# Editing a minibinder against an RsmE family RNA methyltransferase

The target was an RsmE family RNA methyltransferase from Burkholderia.

Target sequence: MNEATTTAAVPRFFVDAALRADATLALPADVARHVQVLRLQPGDVLALFDGTGGQYRARLVEVDKRSALVQVDTFEPAEAEPPYRVTLAR

Starting binder sequence: MSIEELFEEYIKYFNMYRQMGFSRKRSIEYVIILLGLNFDDAEDEESKKLIKRVIELFKELKKQ

The predicted pose of the binder on its target:
């Protein structure tokens, strides 16, 4: 069945924890279960947000039956206006 | 917690998977897998019975 017209969208999860770039983080248990459900593998990219706006790009480092470790890479601000807004000094 | 309350909680997870771009059928399958993991971790028989009932509800939804 070809119902899986999946997009290339990166999975995006809420975490109730302070996120910081360049940190290694053990995901909350409920989020780690979603990682297991989706069969994400070490090296896969995901996005994390903490409700303060924007998101963090992260890479899955280790996946176990009940735990997941991620390396938080960079902060990505909330979807910004198109790039032309930075050249409005006409 | 009632069957209805647990079902509604897992409908929220179904919607989460839909928002990630998965199909209706695939999203239901992921919810069933998630429920199965929580069934294995439940320590009391009341929780296991409740989760099993909700799994059956999602299996019925999948058939539609």
């Amino acid at each position: 069945m070809n119902e899986a017209t999946t997009t290339a969208a990166v999975p995006r999860f809420f975490v109730d924890a302070a996120l910081r770039a360049d940190a290694t983080l053990a995901l909350p248990a409920d989020v780690a279960r979603h990682v297991q459900v989706l069969r994400l593998q070490p090296g896969d990219v995901l996005a994390l947000f903490d409700g303060t706006g924007g998101q963090y790009r992260a890479r899955l480092v280790e996946v176990d039956k009940r735990s997941a470790l991620v390396q938080v890479d960079t902060f990505e601000p909330a979807e910004a206006e198109p790039p032309y807004r930075v050249t409005l000094a006409r | 917690m009632s069957i209805e309350e647990l079902f509604e909680e897992y409908i929220k997870y179904f919607n989460m998977y839909r928002q990630m771009g998965f199909s209706r059928k695939r999203s239901i399958e992921y919810v069933i897998i998630l429920l199965g993991l929580n069934f294995d971790d439940a320590e009391d028989e009341e929780s296991k019975k409740l989760i099993k009932r909700v799994i059956e509800l999602f299996k019925e939804l999948k058939k539609q």

All structures and binding effects described here were predicted by computation, and none was measured in an experiment.

## Y30→F + L34→I + L37→M + D41→G

All four edits lay in the binder's second helix. Y30 rested against target V37 and L38, L34 met target R33, H34 and V37, L37 grazed the target, and D41 formed salt bridges with target R33 and R66. Predicted binding was greatly reduced, and the variant could not be placed reliably. Glycine removed a charge and may have loosened the helix, but no edit could be singled out. The starting sequence remained the working design.

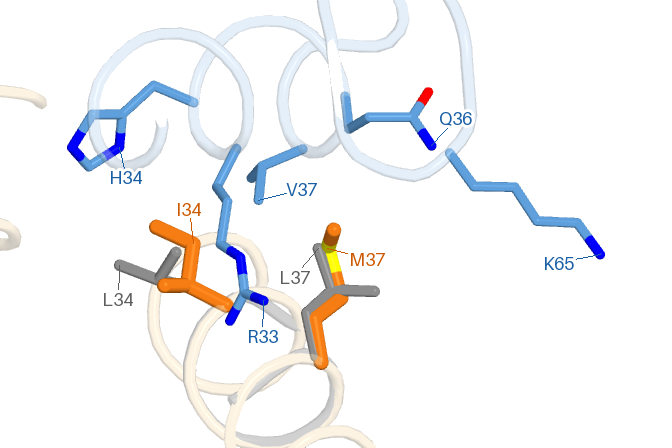
L34→I + L37→M overlaid on the earlier pose, with old side chains gray, new ones orange and target R33, H34, Q36, V37 and K65 blue. These views use one predicted model apiece and draw its polar contacts as dashes; a bond that most other predictions lack is treated as absent in the text.

## S23→R + K25→D + R26→H + D41→Y

Binder S23, in a loop, and K25 and R26, in the second helix, had no lasting target contacts, whereas D41 paired with target R33 and R66. The predicted effect was negative, and the variant was dropped. Its placement was uncertain, although tyrosine's inability to form salt bridges offered a plausible explanation.

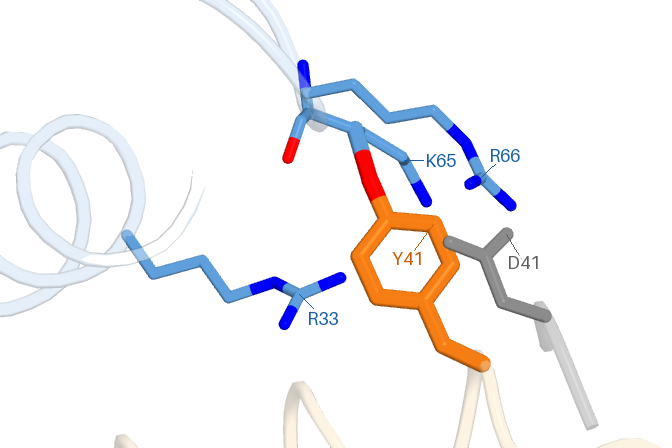
D41→Y beside target R33, K65 and R66.

## K25→R + Y30→A + I33→F + L37→W

In the binder's second helix, Y30 and I33 both touched target V37, L37 brushed it, and K25 had no regular partner. This variant was predicted to impair binding severely and was discarded. No dependable pose emerged. Removing one aromatic ring while adding bulky rings nearby may have spoiled the fit.

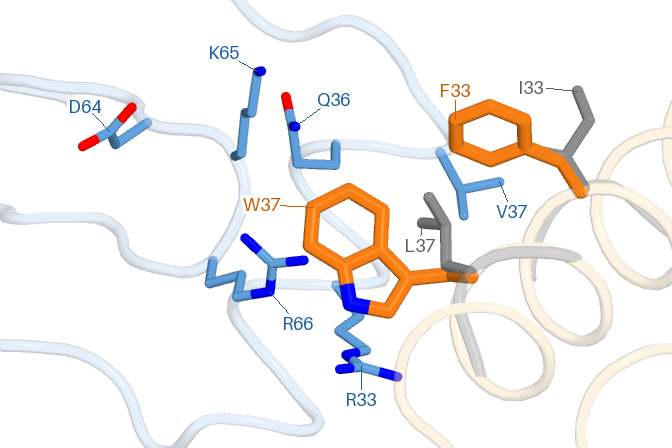
L37→W + I33→F superimposed on the earlier pose, near target R33, Q36, V37 and K65.

## I33→L + L34→K + L37→A + N38→T

Binder I33, L34 and, more loosely, L37 faced the target helix around V37, while binder N38 hydrogen-bonded to target R33. The edits were expected to hurt considerably and were not kept. The binding arrangement was unresolved, but a lysine near positively charged target R33 was one possible liability.

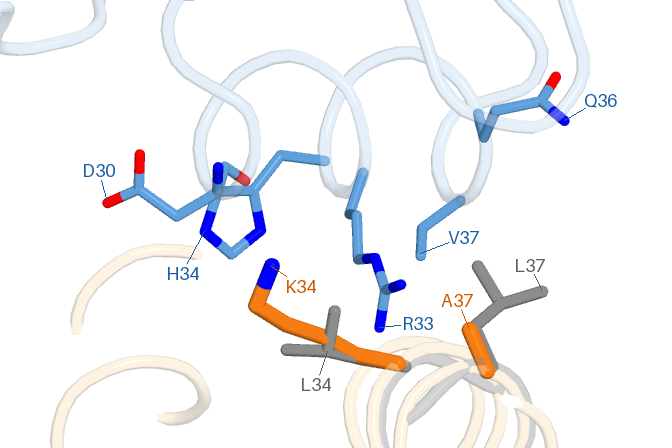
L34→K + L37→A laid onto the earlier pose, with target D30, R33, H34, Q36 and V37.

## F22→E

F22, in the loop between the binder's first two helices, leaned against target L38. Replacing it with glutamate was predicted to weaken binding, so phenylalanine stayed. Binder E22 made no persistent target contact, probably because a carboxylate prefers water to a leucine side chain.

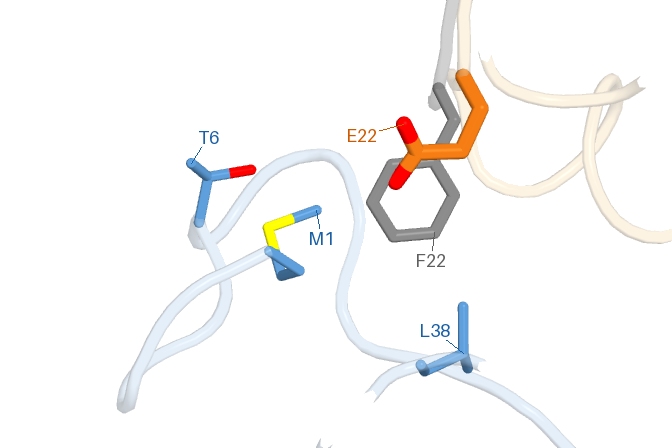
F22→E with target M1, T6 and L38.

## M20→D + I33→V + L34→T + D41→E

M20, in the binder's first helix, covered target P11, F13 and L38. In the second, I33 and L34 met target V37, and D41 paired with target R33 and R66. The predicted effect was strongly negative, and the variant, lacking a reliable pose, was set aside. Aspartate against a nonpolar patch seemed costly, though the other edits may have contributed.

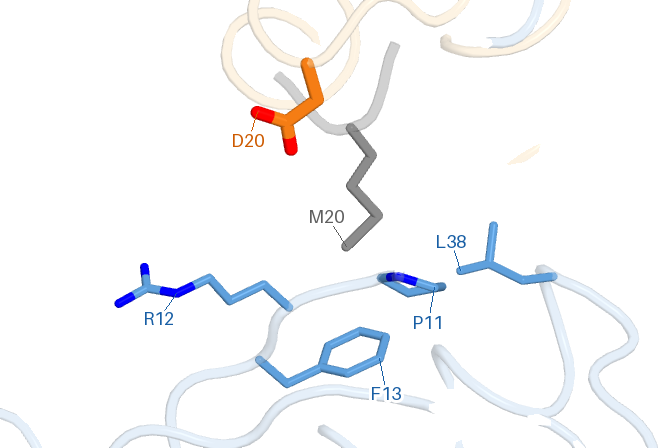
M20→D overlaid on the earlier pose, with target P11, R12, F13 and L38.

## M16→V + Y30→H + L37→D + D41→H

M16, in the binder's first helix, touched target H34. Binder Y30 and, lightly, L37 met target V37, while binder D41 bridged to target R33 and R66. Predicted binding was sharply reduced, so the working design stood. The variant had no trustworthy placement, perhaps because it both gave up salt bridges and made a nonpolar surface more polar.

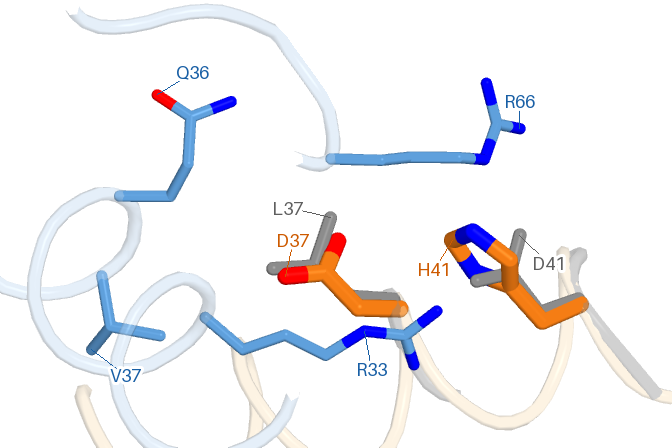
L37→D + D41→H superimposed on the earlier pose, with target R33, Q36, V37 and R66.

## L34→E

L34, midway along the binder's second helix, lay against target R33, H34 and V37. Glutamate here was predicted to improve binding, and the variant became the working design. Binder E34 preserved those contacts and added a hydrogen bond to target H34, while binder Y17 lost its own bond to that histidine. Glutamate probably suited this partly polar site because its methylene groups could still pack while its carboxylate accepted a hydrogen bond.

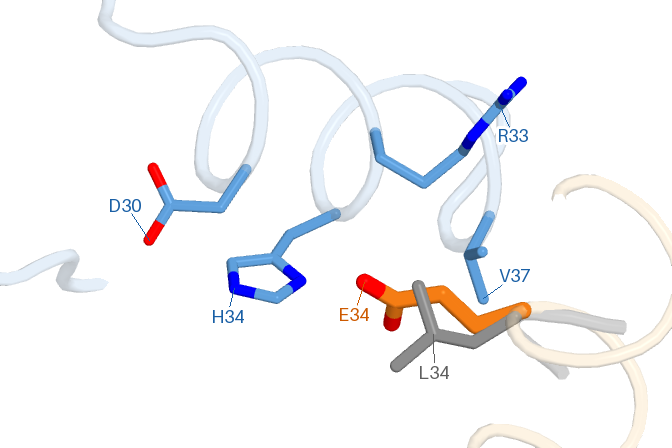
L34→E among target D30, R33, H34 and V37.

## F14→Y

F14, in the binder's first helix, had no sustained contact with the target. With tyrosine there, predicted binding was essentially unchanged, and the edit was not adopted. Binder Y14 likewise found no partner. The contact between binder I33 and target V37 disappeared, apparently at little cost.

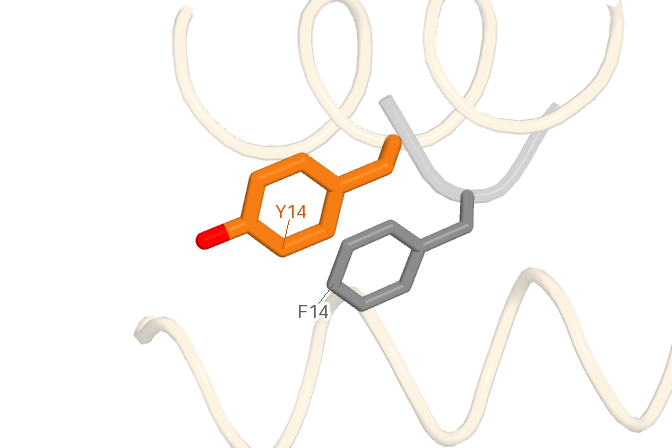
F14→Y, with no target residue near enough to be drawn.

## I33→K

I33, in the binder's second helix, sat against target V37. Lysine was predicted to weaken binding greatly and was rejected. The complex could not be modelled with confidence. Since the preceding variant had tolerated losing this contact, the likelier problem was the introduction of a long, positively charged side chain.

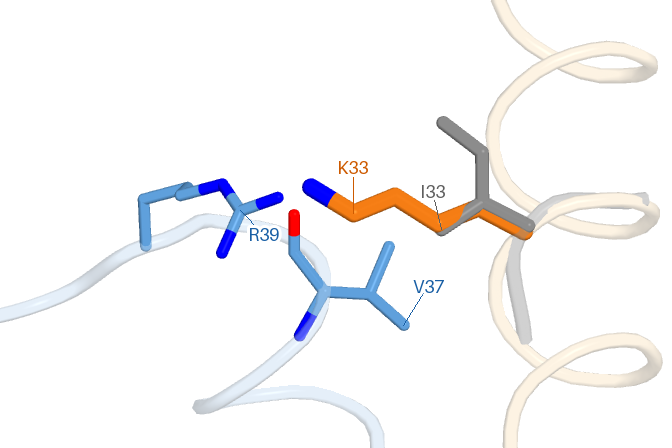
I33→K laid onto the earlier pose, near target V37 and R39.

## Y30→F

The ring of Y30, in the binder's second helix, covered target V37 and L38. The predicted effect of removing its hydroxyl was about neutral, and the working design kept tyrosine. Although the pose shifted, binder F30 touched the same residues, suggesting that the ring mattered more than the hydroxyl.

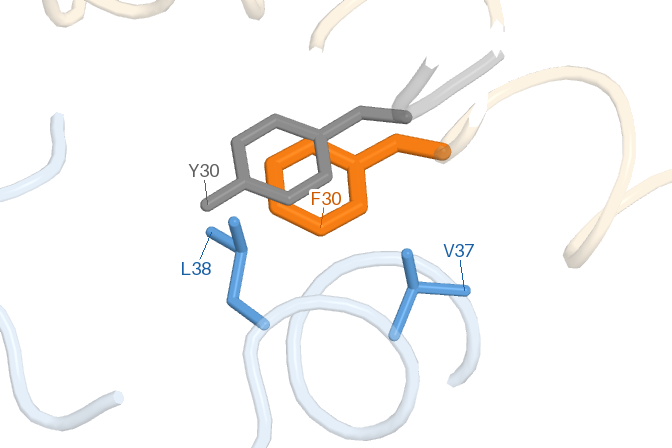
Y30→F beside target V37 and L38.

## Y30→N

The same binder tyrosine, over target V37 and L38, was next replaced by asparagine. This edit was expected to hurt and was not retained. Binder N30 reached target V37 but no longer L38. Elsewhere, binder Y13 gained a hydrogen bond to target D30 and binder Y17 met target V37, but these apparently could not make up for the ring's broad nonpolar surface.

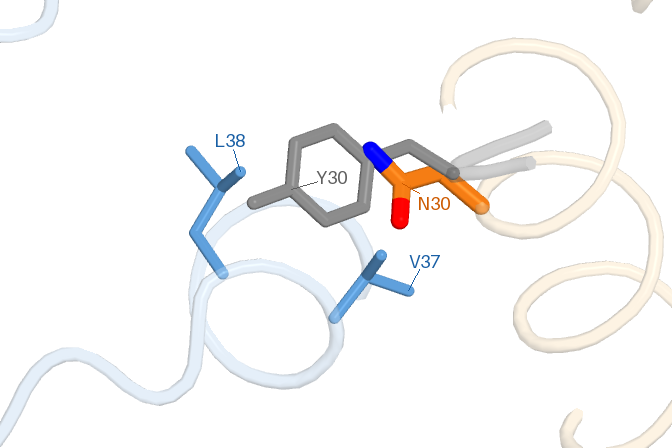
Y30→N beside target V37 and L38.

## L37→E

In the working design, L37 of the second helix rested against target R33 and Q36. Glutamate was predicted to impair binding severely, so leucine stayed. With no credible pose, the contacts could not explain the result. A nearby arginine evidently did not guarantee that an acidic residue would fit.

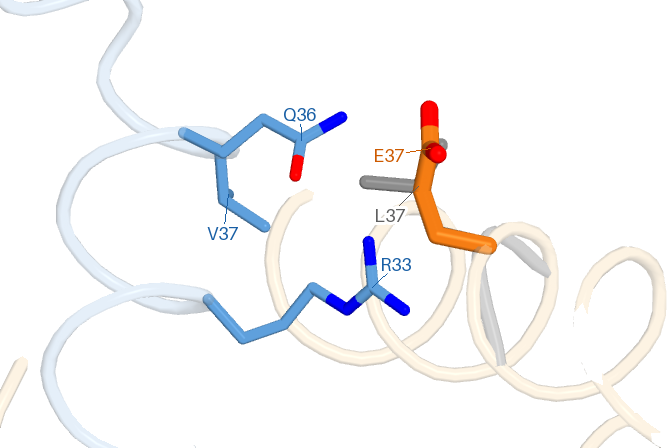
L37→E overlaid on the earlier pose, with target R33, Q36 and V37.

## N38→Q

N38, in the binder's second helix, hydrogen-bonded to target R33, and glutamine extended its amide by one methylene group. Predicted binding was greatly reduced, and the edit was discarded. The variant's placement was uncertain. The amide may have moved out of bonding position, though the size of the loss remained unexplained.

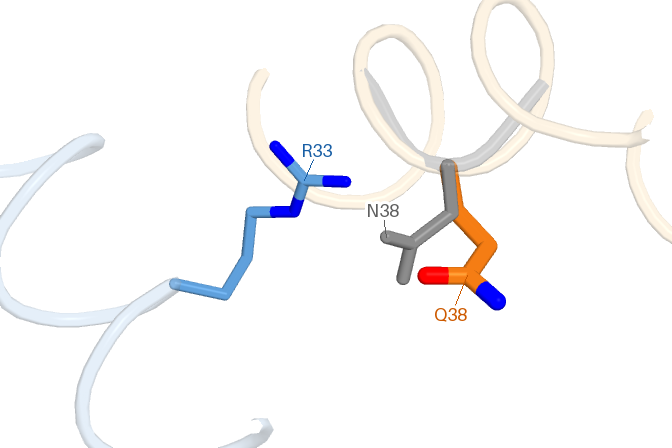
N38→Q superimposed on the earlier pose, beside target R33.

## K25→A + E34→L + N38→D + K59→E

Binder E34 and N38 hydrogen-bonded to target H34 and R33, respectively, while binder K25 and K59, the latter in the third helix, had no stable contacts. The predicted effect was negative, leaving the working design as it was.

In a shifted pose, binder D38 formed a salt bridge with target R33, but binder D41 and L37 lost their interactions with that arginine. Binder L34 kept its neighbors without the hydrogen bond to target H34, which returned to binder Y17. Undoing L34→E probably contributed, and the new salt bridge seemed merely to replace an old one.

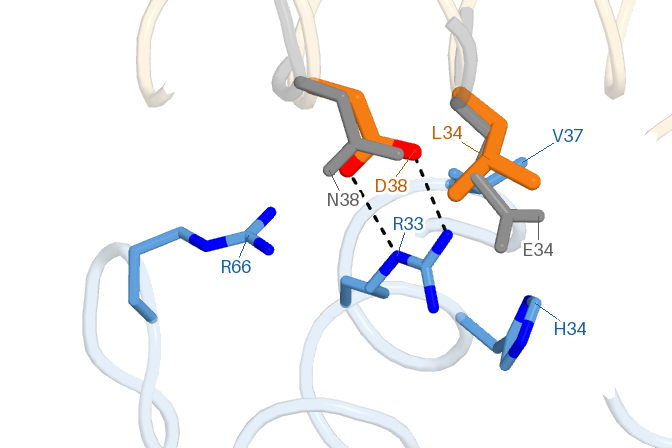
E34→L + N38→D with target R33, H34, V37 and R66, the old binder overlaid on the new pose.

## M16→Y + E34→V + N38→D + D41→N

Binder M16 touched target F13 and H34. Binder E34 and N38 supplied hydrogen bonds to target H34 and R33, and binder D41 supplied salt bridges to target R33 and R66. The combination was expected to hurt badly and was dropped. No pose was convincing. Losing the carboxylates at binder positions 34 and 41 was a plausible cause, as was crowding by the tyrosine.

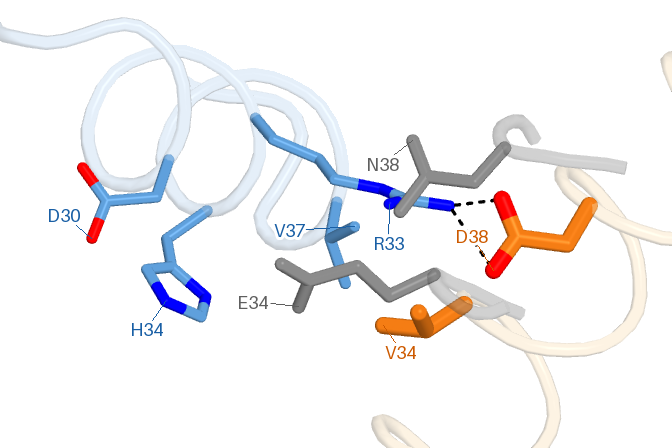
E34→V + N38→D with target D30, R33, H34 and V37.

## E8→Q + N38→Y + I55→M + K63→A

Binder N38 hydrogen-bonded to target R33, whereas E8 in the binder's first helix and I55 and K63 in its third had no lasting target contacts. Together the edits were predicted to strengthen binding, and all four entered the working design.

Binder Y38 lay against target R33, as aromatic rings often do with arginine. Binder Y13 gained a hydrogen bond to target D30, binder Y17 reached target V37, and binder E43 formed a salt bridge with target R66. Meanwhile, binder I33 left target V37, and binder D41 lost its bridge to target R33. As the only edited residue in contact, Y38 was a plausible contributor, but no variant isolated its effect.

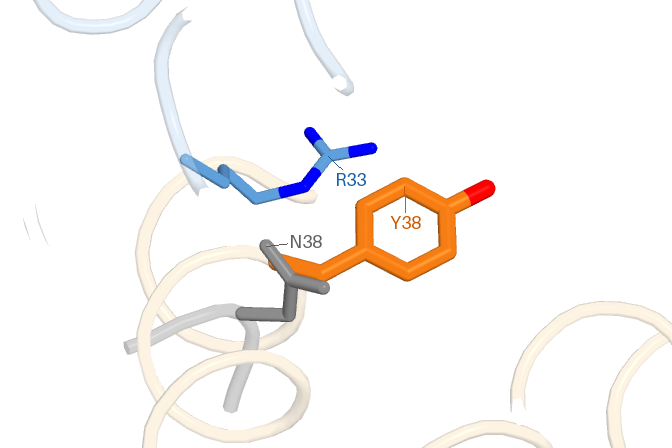
N38→Y beside target R33.

## Y10→F

Y10, in the binder's first helix, only skimmed target R33. The predicted effect of removing its hydroxyl was strongly negative, so tyrosine was retained. Binder F10 had no consistent target contact. Binder Y38 gained a hydrogen bond to target R33, but binder Y13, L37 and E43 lost their respective interactions with target D30, Q36 and R66. The hydroxyl may therefore have helped to organize the interface indirectly.

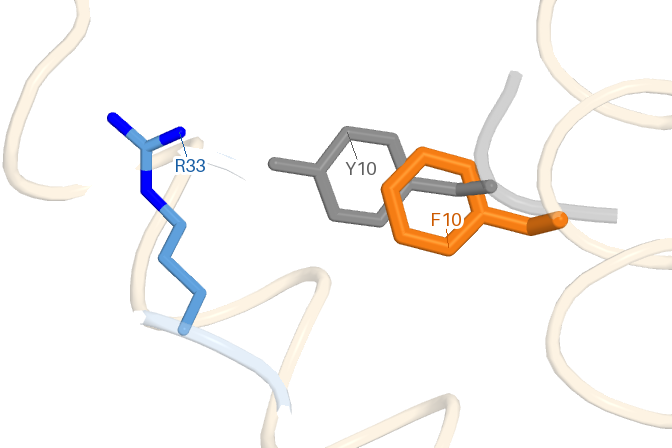
Y10→F near target R33.

## The final design and what the target favored

The best design carried L34→E and E8→Q + N38→Y + I55→M + K63→A. Its predicted binding was greatly improved over the start, and its interface was modelled with confidence.

Final binder sequence: MSIEELFQEYIKYFNMYRQMGFSRKRSIEYVIIELGLYFDDAEDEESKKLIKRVMELFKELKAQ

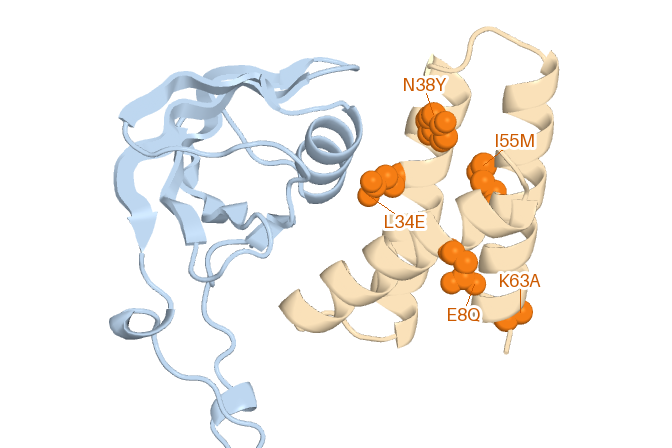
The whole final complex, with the target pale blue, the binder pale orange and side chains that differ from the start as orange spheres.

The predictions favored nonpolar cover for target P11, F13, V37 and L38, supplied by binder M16, Y17, M20, F22 and Y30. Either tyrosine or phenylalanine served at position 30. Asparagine there, glutamate at 22 and lysine at 33 were each predicted to weaken binding.

Around target D30, R33, H34 and R66, the predictions favored well-placed polar and aromatic side chains. On the binder, these were tyrosine at 13 to bond with target D30, glutamate at 34 to bond with target H34, and acidic residues at 41 and 43 to pair with target R66. Tyrosine at 38 lay against target R33, although its support came only from a combined variant.

The predictions argued against adding negative charge indiscriminately, since replacing leucine with glutamate was expected to help at binder position 34 but to hurt greatly at 37, one helical turn away. They also argued against assuming that conservative edits were safe: N38→Q and Y10→F each carried a large predicted penalty.